Side-chain replacements in a nanobody against BcsS

Target, cellulose biosynthesis protein BcsS from Verrucomicrobiota: MKPFPVFLIVLGTACPLLKSEVEEDIPYGIEAVTGLRSAYSYRGFELADSTLDFQLETEVTINNDLSLAAGGWIASELGGQFEEKTGFLELRTTLGDAFTASASIGYHGYSNSVIRSGFDISGTFTWYADTAWNFSTSIAHDCGAGGWHGELASHWYKRLSDDAFLSGKLGISGTEDYYGHSGFGDLNGRLSLTYNVNTMLSVTPFAGWSYELRHRDGNEIHAGVWLEVSF

Starting nanobody, numbered sequentially along the chain: QLQLVESGGGLVQAGGSLRLSCTASGFTYDMGWFRQGPGKEREFVASISFSGRSTYYADSVKGRFTISRDNAKNTLYLQMNSLKSEDTAVYYCAAVREHPYRADILRLYWGKGTRVTVSS

Predicted structure:
């Protein structure tokens, strides 16, 4: 078990000449994802059209049931002015043989956005009902919104081959004083196909959708692709 | 990144038994075993759900292999009995876990493999 915090990884790469180099614990627990999608929605808000994103995550295993993750997300609208810079810490745990839970704190920095920057505190509880299915509930307090967002979701997955994995999500959300709205949020979903090119690289085309239940704003459907490198 | 480390491979006589282990460095959903024989493509062997309640086996190993897991130790096992020369392969551990924050995509992670050789 050799997880590395993001801070230590950055310091190691910034000062290579100061290291005695033969450190066998070179940081390789970083997952990096970049992607392009035709629209970017978050918690029922369409934030941008064509969007390029980048994210990093590292995870430290604390014990057999508990881990701590840290990372960040950057998104930029192509041909537009929307930008996001978000950082987070997340504690993850297993509960018995069929459940997991997590708690996260993050900061969302938005530029040229219909939503406000701020801290976000959230928790998620997941029930693994079957090999192919899990069901989750999540609740977040979004300081930018001044309110709460919650979601019930079902996830489905299927192995198609040695190197290919199909997954899907269907969720329904609700809000309380979330940018002045209370009640149902959206009905959303995603279908993804992950192809593992090799042990370090995967490609995930996806399609997603969100139907707004709060307003008459209509629905969005989008497509995208994520490229992940793990090292 | 999730680390998966296999152990327990080795040389065994046909008809014998081996027990493979795979330890994960963190939280995982479903786990499984795959193998790649000489000159062959990697093939599915067995899988087990996070809860341990659902197991699946390739037809070629049903009745001879048993998959299990101990979530308290983040460890997956494969008990291989009545081994045949056709079982000679590198055995790979695989696990499903979610991608980083915001990607929210389930992905398979792979171990480096452990070699099993069944002699006649």
């Amino acid at each position: 078990m050799k997880p590395f915090p993001v801070f230590l990884i950055v310091l190691g790469t910034a000062c290579p000449l100061l290291k005695s180099e033969v450190e066998e614990d070179i940081p390789y627990g970083i997952e990096a994802v970049t992607g392009l999608r035709s629209a970017y929605s978050y918690r029922g808000f369409e934030l941008a059209d064509s969007t390029l994103d980048f994210q990093l995550e590292t995870e430290v295993t604390i014990n057999n049931d508990l881990s701590l993750a840290a990372g960040g997300w950057i998104a930029s609208e192509l041909g537009g002015q929307f930008e996001e810079k978000t950082g987070f810490l997340e504690l993850r745990t297993t509960l018995g043989d069929a459940f997991t839970a997590s708690a996260s704190i993050g900061y969302h920095g938005y530029s040229n956005s219909v939503i406000r920057s701020g801290f976000d505190i959230s928790g998620t509880f997941t029930w693994y009902a079957d090999t192919a299915w899990n069901f989750s509930t999540s609740i977040a307090h979004d300081c930018g919104a001044g309110g709460w967002h919650g979601e019930l979701a079902s996830h489905w997955y299927k192995r198609l081959s040695d190197d290919a994995f199909l997954s899907g999500k269907l969720g329904i959300s609700g809000t309380e004083d979330y940018y002045g709205h209370s009640g149902f949020g959206d009905l959303n979903g995603r279908l993804s196909l992950t192809y593992n090119v090799n042990t370090m690289l995967s490609v995930t085309p996806f399609a997603g959708w969100s139907y707004e239940l709060r307003h008459r704003d209509g629905n969005e459907i989008h497509a995208g692709v994520w490229l992940e490198v793990s090292f | 990144q999730l680390q998966l480390v296999e152990s327990g491979g080795g040389l065994v006589q046909a008809g014998g038994s081996l027990r493979l282990s795979c330890t994960a460095s963190g939280f995982t959903y479903d786990m499984g075993w795959f193998r790649q024989g000489p000159g062959k493509e990697r093939e599915f062997v067995a899988s087990i759900s996070f809860s341990g309640r659902s197991t699946y086996y390739a037809d070629s190993v049903k009745g001879r292999f048993t998959i299990s897991r101990d979530n308290a130790k983040n460890t997956l096992y494969l008990q291989m009995n009545s081994l045949k020369s056709e079982d000679t392969a590198v055995y790979y551990c695989a696990a499903v876990r979610e991608h980083p924050y915001r990607a929210d995509i389930l992905r398979l992670y792979w171990g480096k493999g452990t070699r099993v050789t069944v002699s006649s």

All structures and binding outcomes here are computed predictions, not measurements.

1. If I105Q is engineered into the starting binder, the target is predicted to find it an essentially unchanged partner. Glutamine rests against target T204 and W226 just as isoleucine does, suggesting that this site does not require a purely hydrophobic side chain. The starting design remains the current lead.

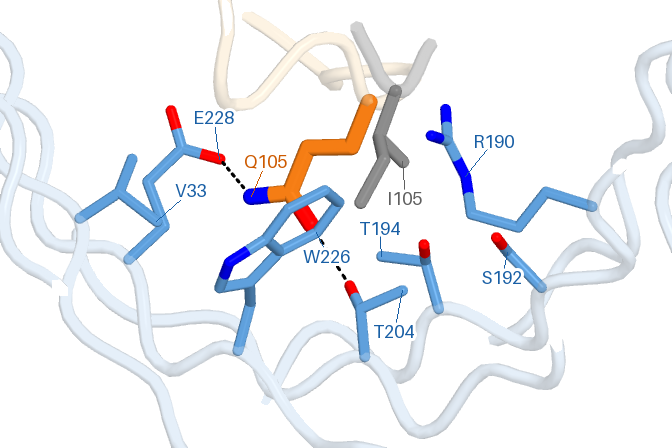
I105Q, with the old side chain gray, the new one orange, and target residues including T204, W226 and E228 blue. The close-ups each come from a single predicted structure, whose polar contacts are dashed; the text counts only contacts that most of the models share.

2. The L108E variant is modelled to engage the target more strongly than the current lead does. Leucine lies against target F165, whereas glutamate forms a salt bridge with target R159 and a hydrogen bond with target N196. Pairing with these polar neighbours appears to be worth more than the hydrophobic contact. L108E is carried forward.

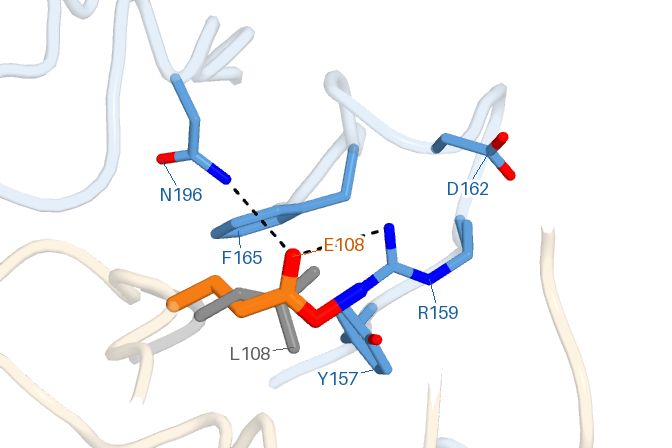
L108E beside target R159, F165 and N196.

3. Following Y29T, the complex shows improved predicted binding. Tyrosine touches target Y128 and Y157 and hydrogen-bonds to the target backbone at T131, A132 and W133; threonine keeps only the Y128 contact. These losses do not explain the gain, though the smaller residue may let its surroundings settle differently: binder F27 moves from target T100 to D65 and T93. Y29T joins the current lead.

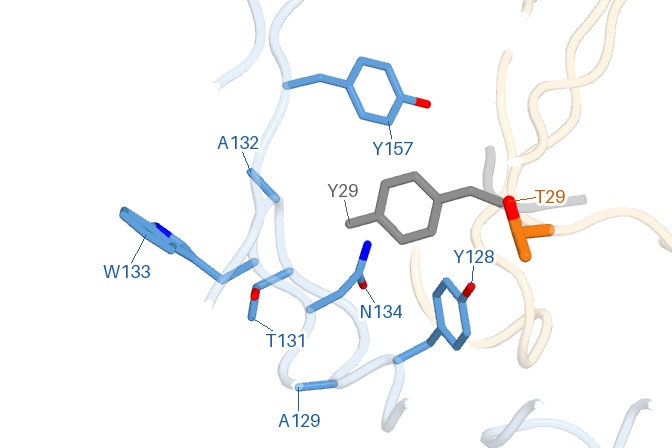
Y29T near target Y128, T131, A132, W133 and Y157.

4. Following A103E, the binder is expected to bind more weakly. Alanine nestles among target V33, Q55, W73 and W226, its backbone hydrogen-bonded to Q55. Glutamate gains salt bridges with target R37 and R190 but leaves V33 and Q55, while binder D104 loses its own bridge to R190. The site probably suits a small residue better, and alanine stays.

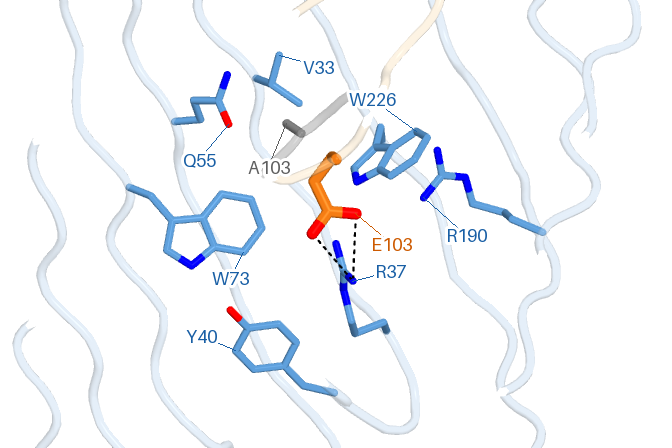
A103E among target R37, Q55, W73, R190 and W226.

5. The computed effect of I105F/R107N on binding is negative. Phenylalanine keeps isoleucine's contact with target W226 but trades V33 and E228 for T204. Asparagine hydrogen-bonds to target S202 and E228, yet lacks arginine's salt bridge to E228 and its bonds to the target backbone at T199 and M200. Either the added bulk or the lost charge could be responsible, and neither replacement is kept.

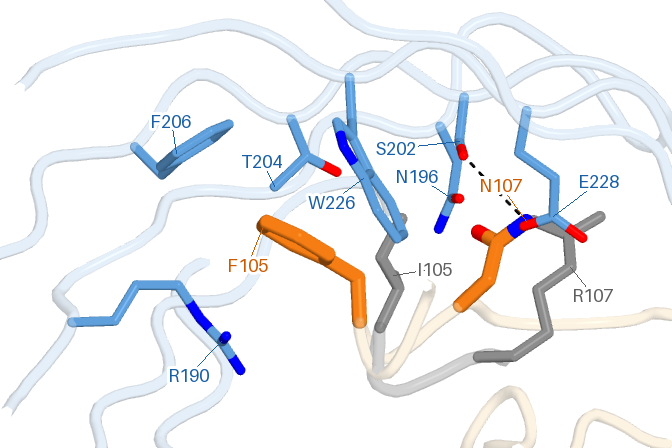
I105F/R107N with target S202, T204, W226 and E228.

6. The I105N variant's affinity is estimated to be close to that of the current lead. Asparagine gives up isoleucine's contact with target V33, stays against W226 and hydrogen-bonds to E228. The polar bond plausibly offsets the lost packing. The current lead retains isoleucine.

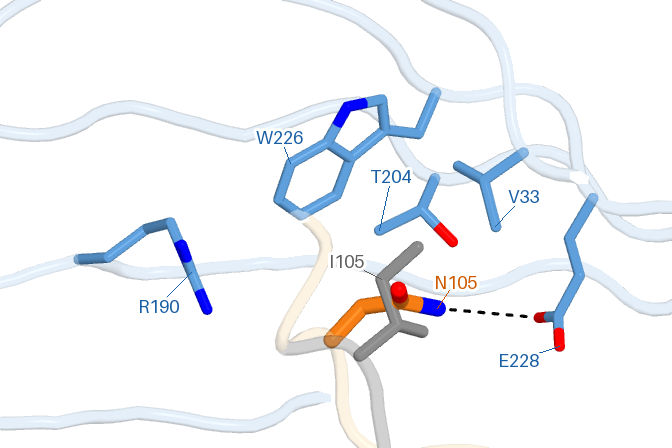
I105N near target V33, W226 and E228.

7. If E108L is engineered into this binder, the target is predicted to find it a looser partner. Restoring leucine preserves contact with target F165 but removes the salt bridge to R159 and the hydrogen bond to N196. This mirrors variant 2 and supports the value of those polar bonds. Glutamate stays.

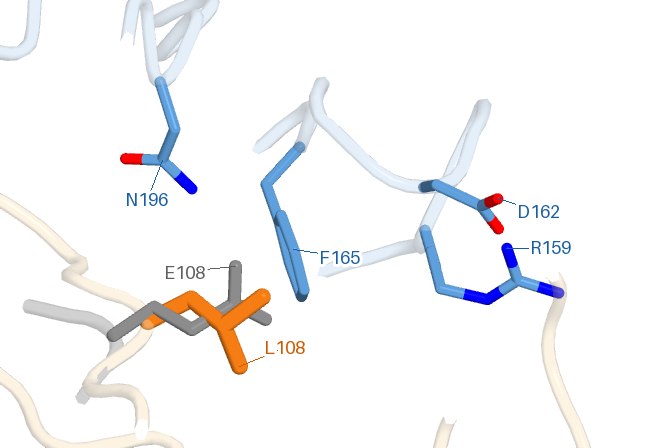
E108L beside target R159, F165 and N196.

8. The P100R/I105Q variant is modelled to engage the target more strongly than the current lead does. Proline only grazes target E90 and R92, whereas the long arginine hydrogen-bonds to target T126 and N134 and lies against H155. Glutamine, replacing isoleucine, loses target V33, keeps W226 and hydrogen-bonds to T204 and E228. I105Q alone is neutral in variant 1, which hints at a role for the arginine, but the background differs and the contributions remain unresolved. Both replacements are carried forward.

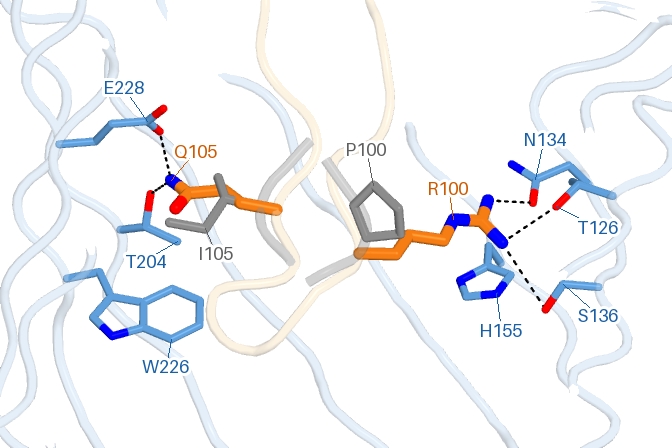
P100R/I105Q with target T126, N134, H155, T204, W226 and E228.

9. Following R102K, the complex shows roughly unchanged predicted binding. Like arginine, lysine lies against target Y42 and W73 and forms a salt bridge with E84. Its hydrogen bonds go to target Y40 and Y110 instead of Y42, H108 and Y110. A long, positive side chain seems sufficient for this aromatic, acidic site. The current lead keeps arginine.

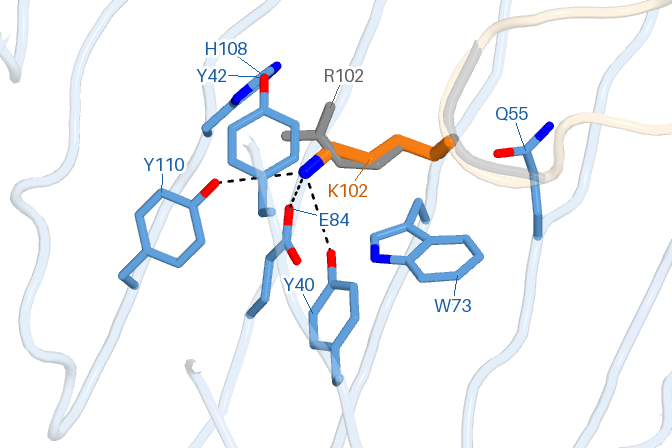
R102K among target Y40, Y42, W73, E84, H108 and Y110.

10. Following V96L/E108L, the binder is expected to bind more weakly. Binder L96 makes fuller contact with target Y157 than valine does, but binder L108 forfeits the bonds to target R159 and N196 and only brushes F165 and N196. Given variant 7, losing glutamate could account for the decline; the separate effect of V96L is unknown. Neither is kept.

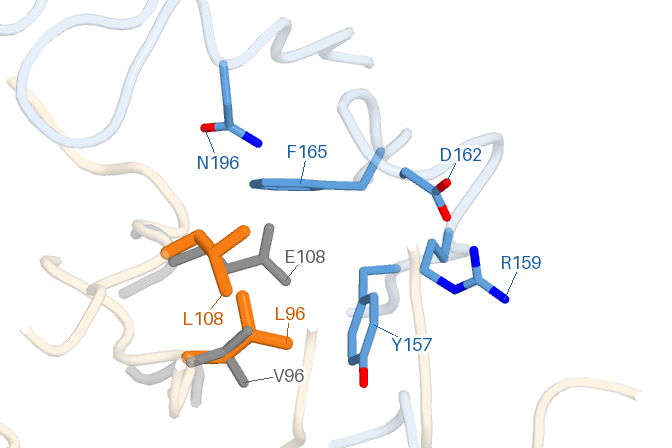
V96L/E108L near target Y157, R159, F165 and N196.

11. The computed effect of S51N/E108L on binding is strongly negative. Serine shares a backbone hydrogen bond with target D97 and also bonds to target D130, while asparagine merely skims target D97, Y128 and A129. Leucine again loses the polar bonds to target R159 and N196. The drop exceeds that for E108L alone, suggesting that S51N adds a cost. The current lead stands.

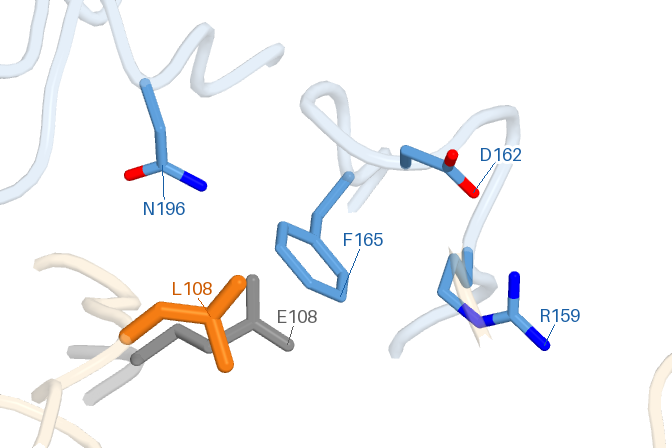
The E108L replacement with target R159, D162, F165 and N196.

12. The S51T/R107Y variant's affinity is estimated to be lower than that of the current lead. Threonine touches target A98 but lacks serine's bonds to target D97 and D130. Tyrosine stays against target E228 but, being uncharged, cannot reproduce arginine's salt bridge. Either loss could matter, and both replacements are dropped.

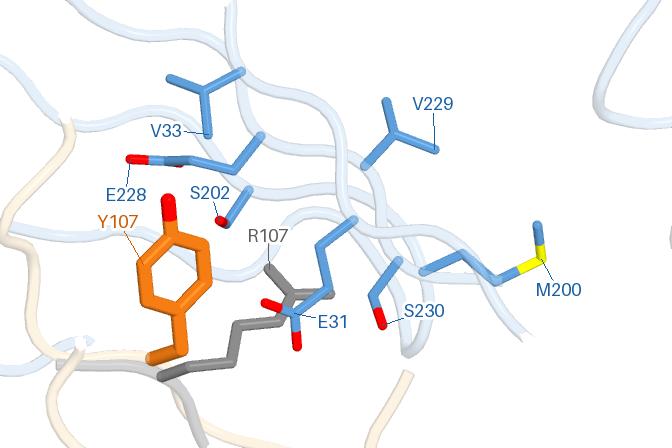
The R107Y replacement near target S202, E228 and S230.

13. If D104Y is engineered into this binder, the target is predicted to find it about as tight a partner as before. Aspartate's salt bridge and backbone hydrogen bond to target R190 give way to tyrosine's contacts with target S167, R190 and W226. Aromatic packing may compensate for the lost charge pair. The current lead keeps aspartate.

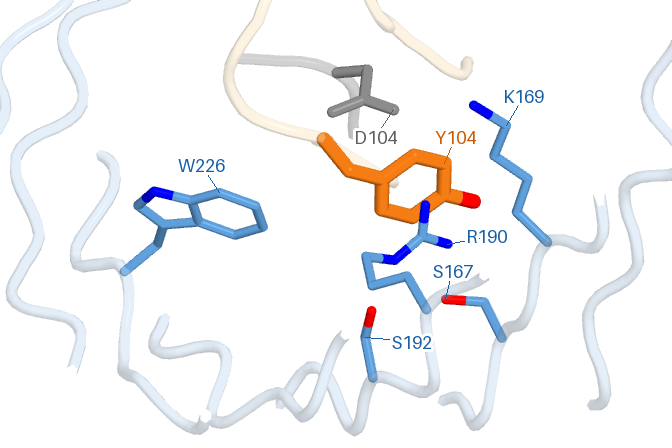
D104Y beside target S167, R190 and W226.

14. The F50Y variant is modelled to engage the target far less strongly than the current lead does. Phenylalanine fits among target T94, D97, A98, T100 and Y128. Tyrosine loses T94 and T100, and binder F27 slips off target R92 and T93. The added hydroxyl may be hard to accommodate in a snug site, shifting the surrounding interface. Phenylalanine stays.

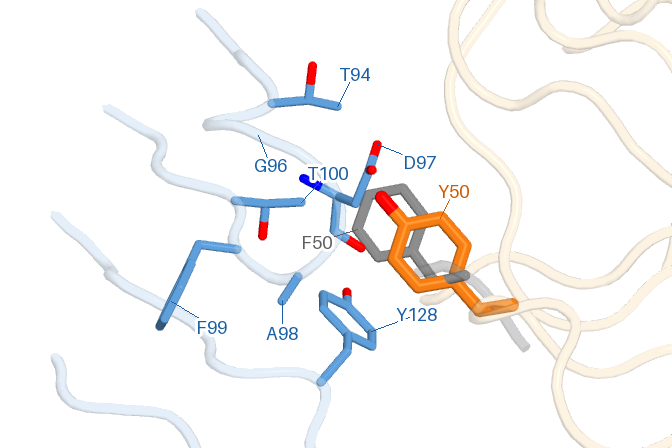
F50Y among target T94, D97, A98, T100 and Y128.

The best design overall is variant 8, which carries Y29T/P100R/I105Q/L108E. It is predicted to bind far better than the starting nanobody, and its interface is modelled with confidence.

Final sequence: QLQLVESGGGLVQAGGSLRLSCTASGFTTDMGWFRQGPGKEREFVASISFSGRSTYYADSVKGRFTISRDNAKNTLYLQMNSLKSEDTAVYYCAAVREHRYRADQLREYWGKGTRVTVSS

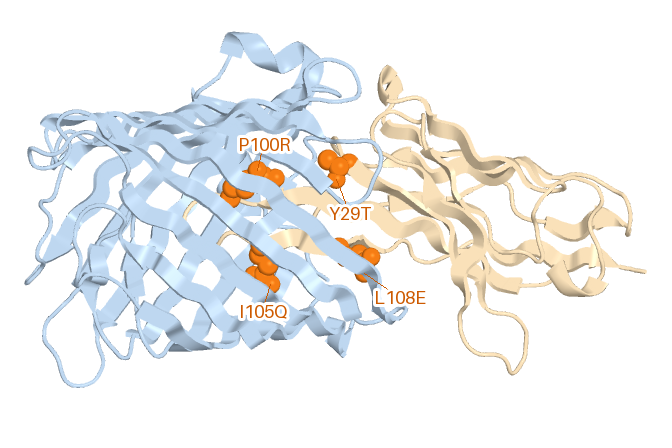
The final complex, with the target pale blue, the binder pale orange and the side chains of Y29T/P100R/I105Q/L108E as orange spheres.

Against BcsS, the predictions favor a long binder loop that pairs with the charged and polar side chains on the target's strands. The clearest case is glutamate at binder 108, facing target R159 and N196. Binder 102 accepts arginine or lysine beside target E84, and binder 103 does better with alanine than with glutamate. Binder R100 and Q105 are favored together, reaching target T126 and N134, and T204 and E228, respectively. Arginine at binder 107 appears to suit target E228, although it is never replaced alone. There is more latitude at binder 104 (aspartate or tyrosine) and 105 (isoleucine, glutamine or asparagine).

Outside that loop, the predictions favor threonine over tyrosine at binder 29, phenylalanine at binder 50 against target T94, T100 and Y128, and probably serine at binder 51 by target D97 and D130. They argue against adding a hydroxyl to binder F50, putting a larger, acidic residue at binder 103, or returning binder 108 to leucine.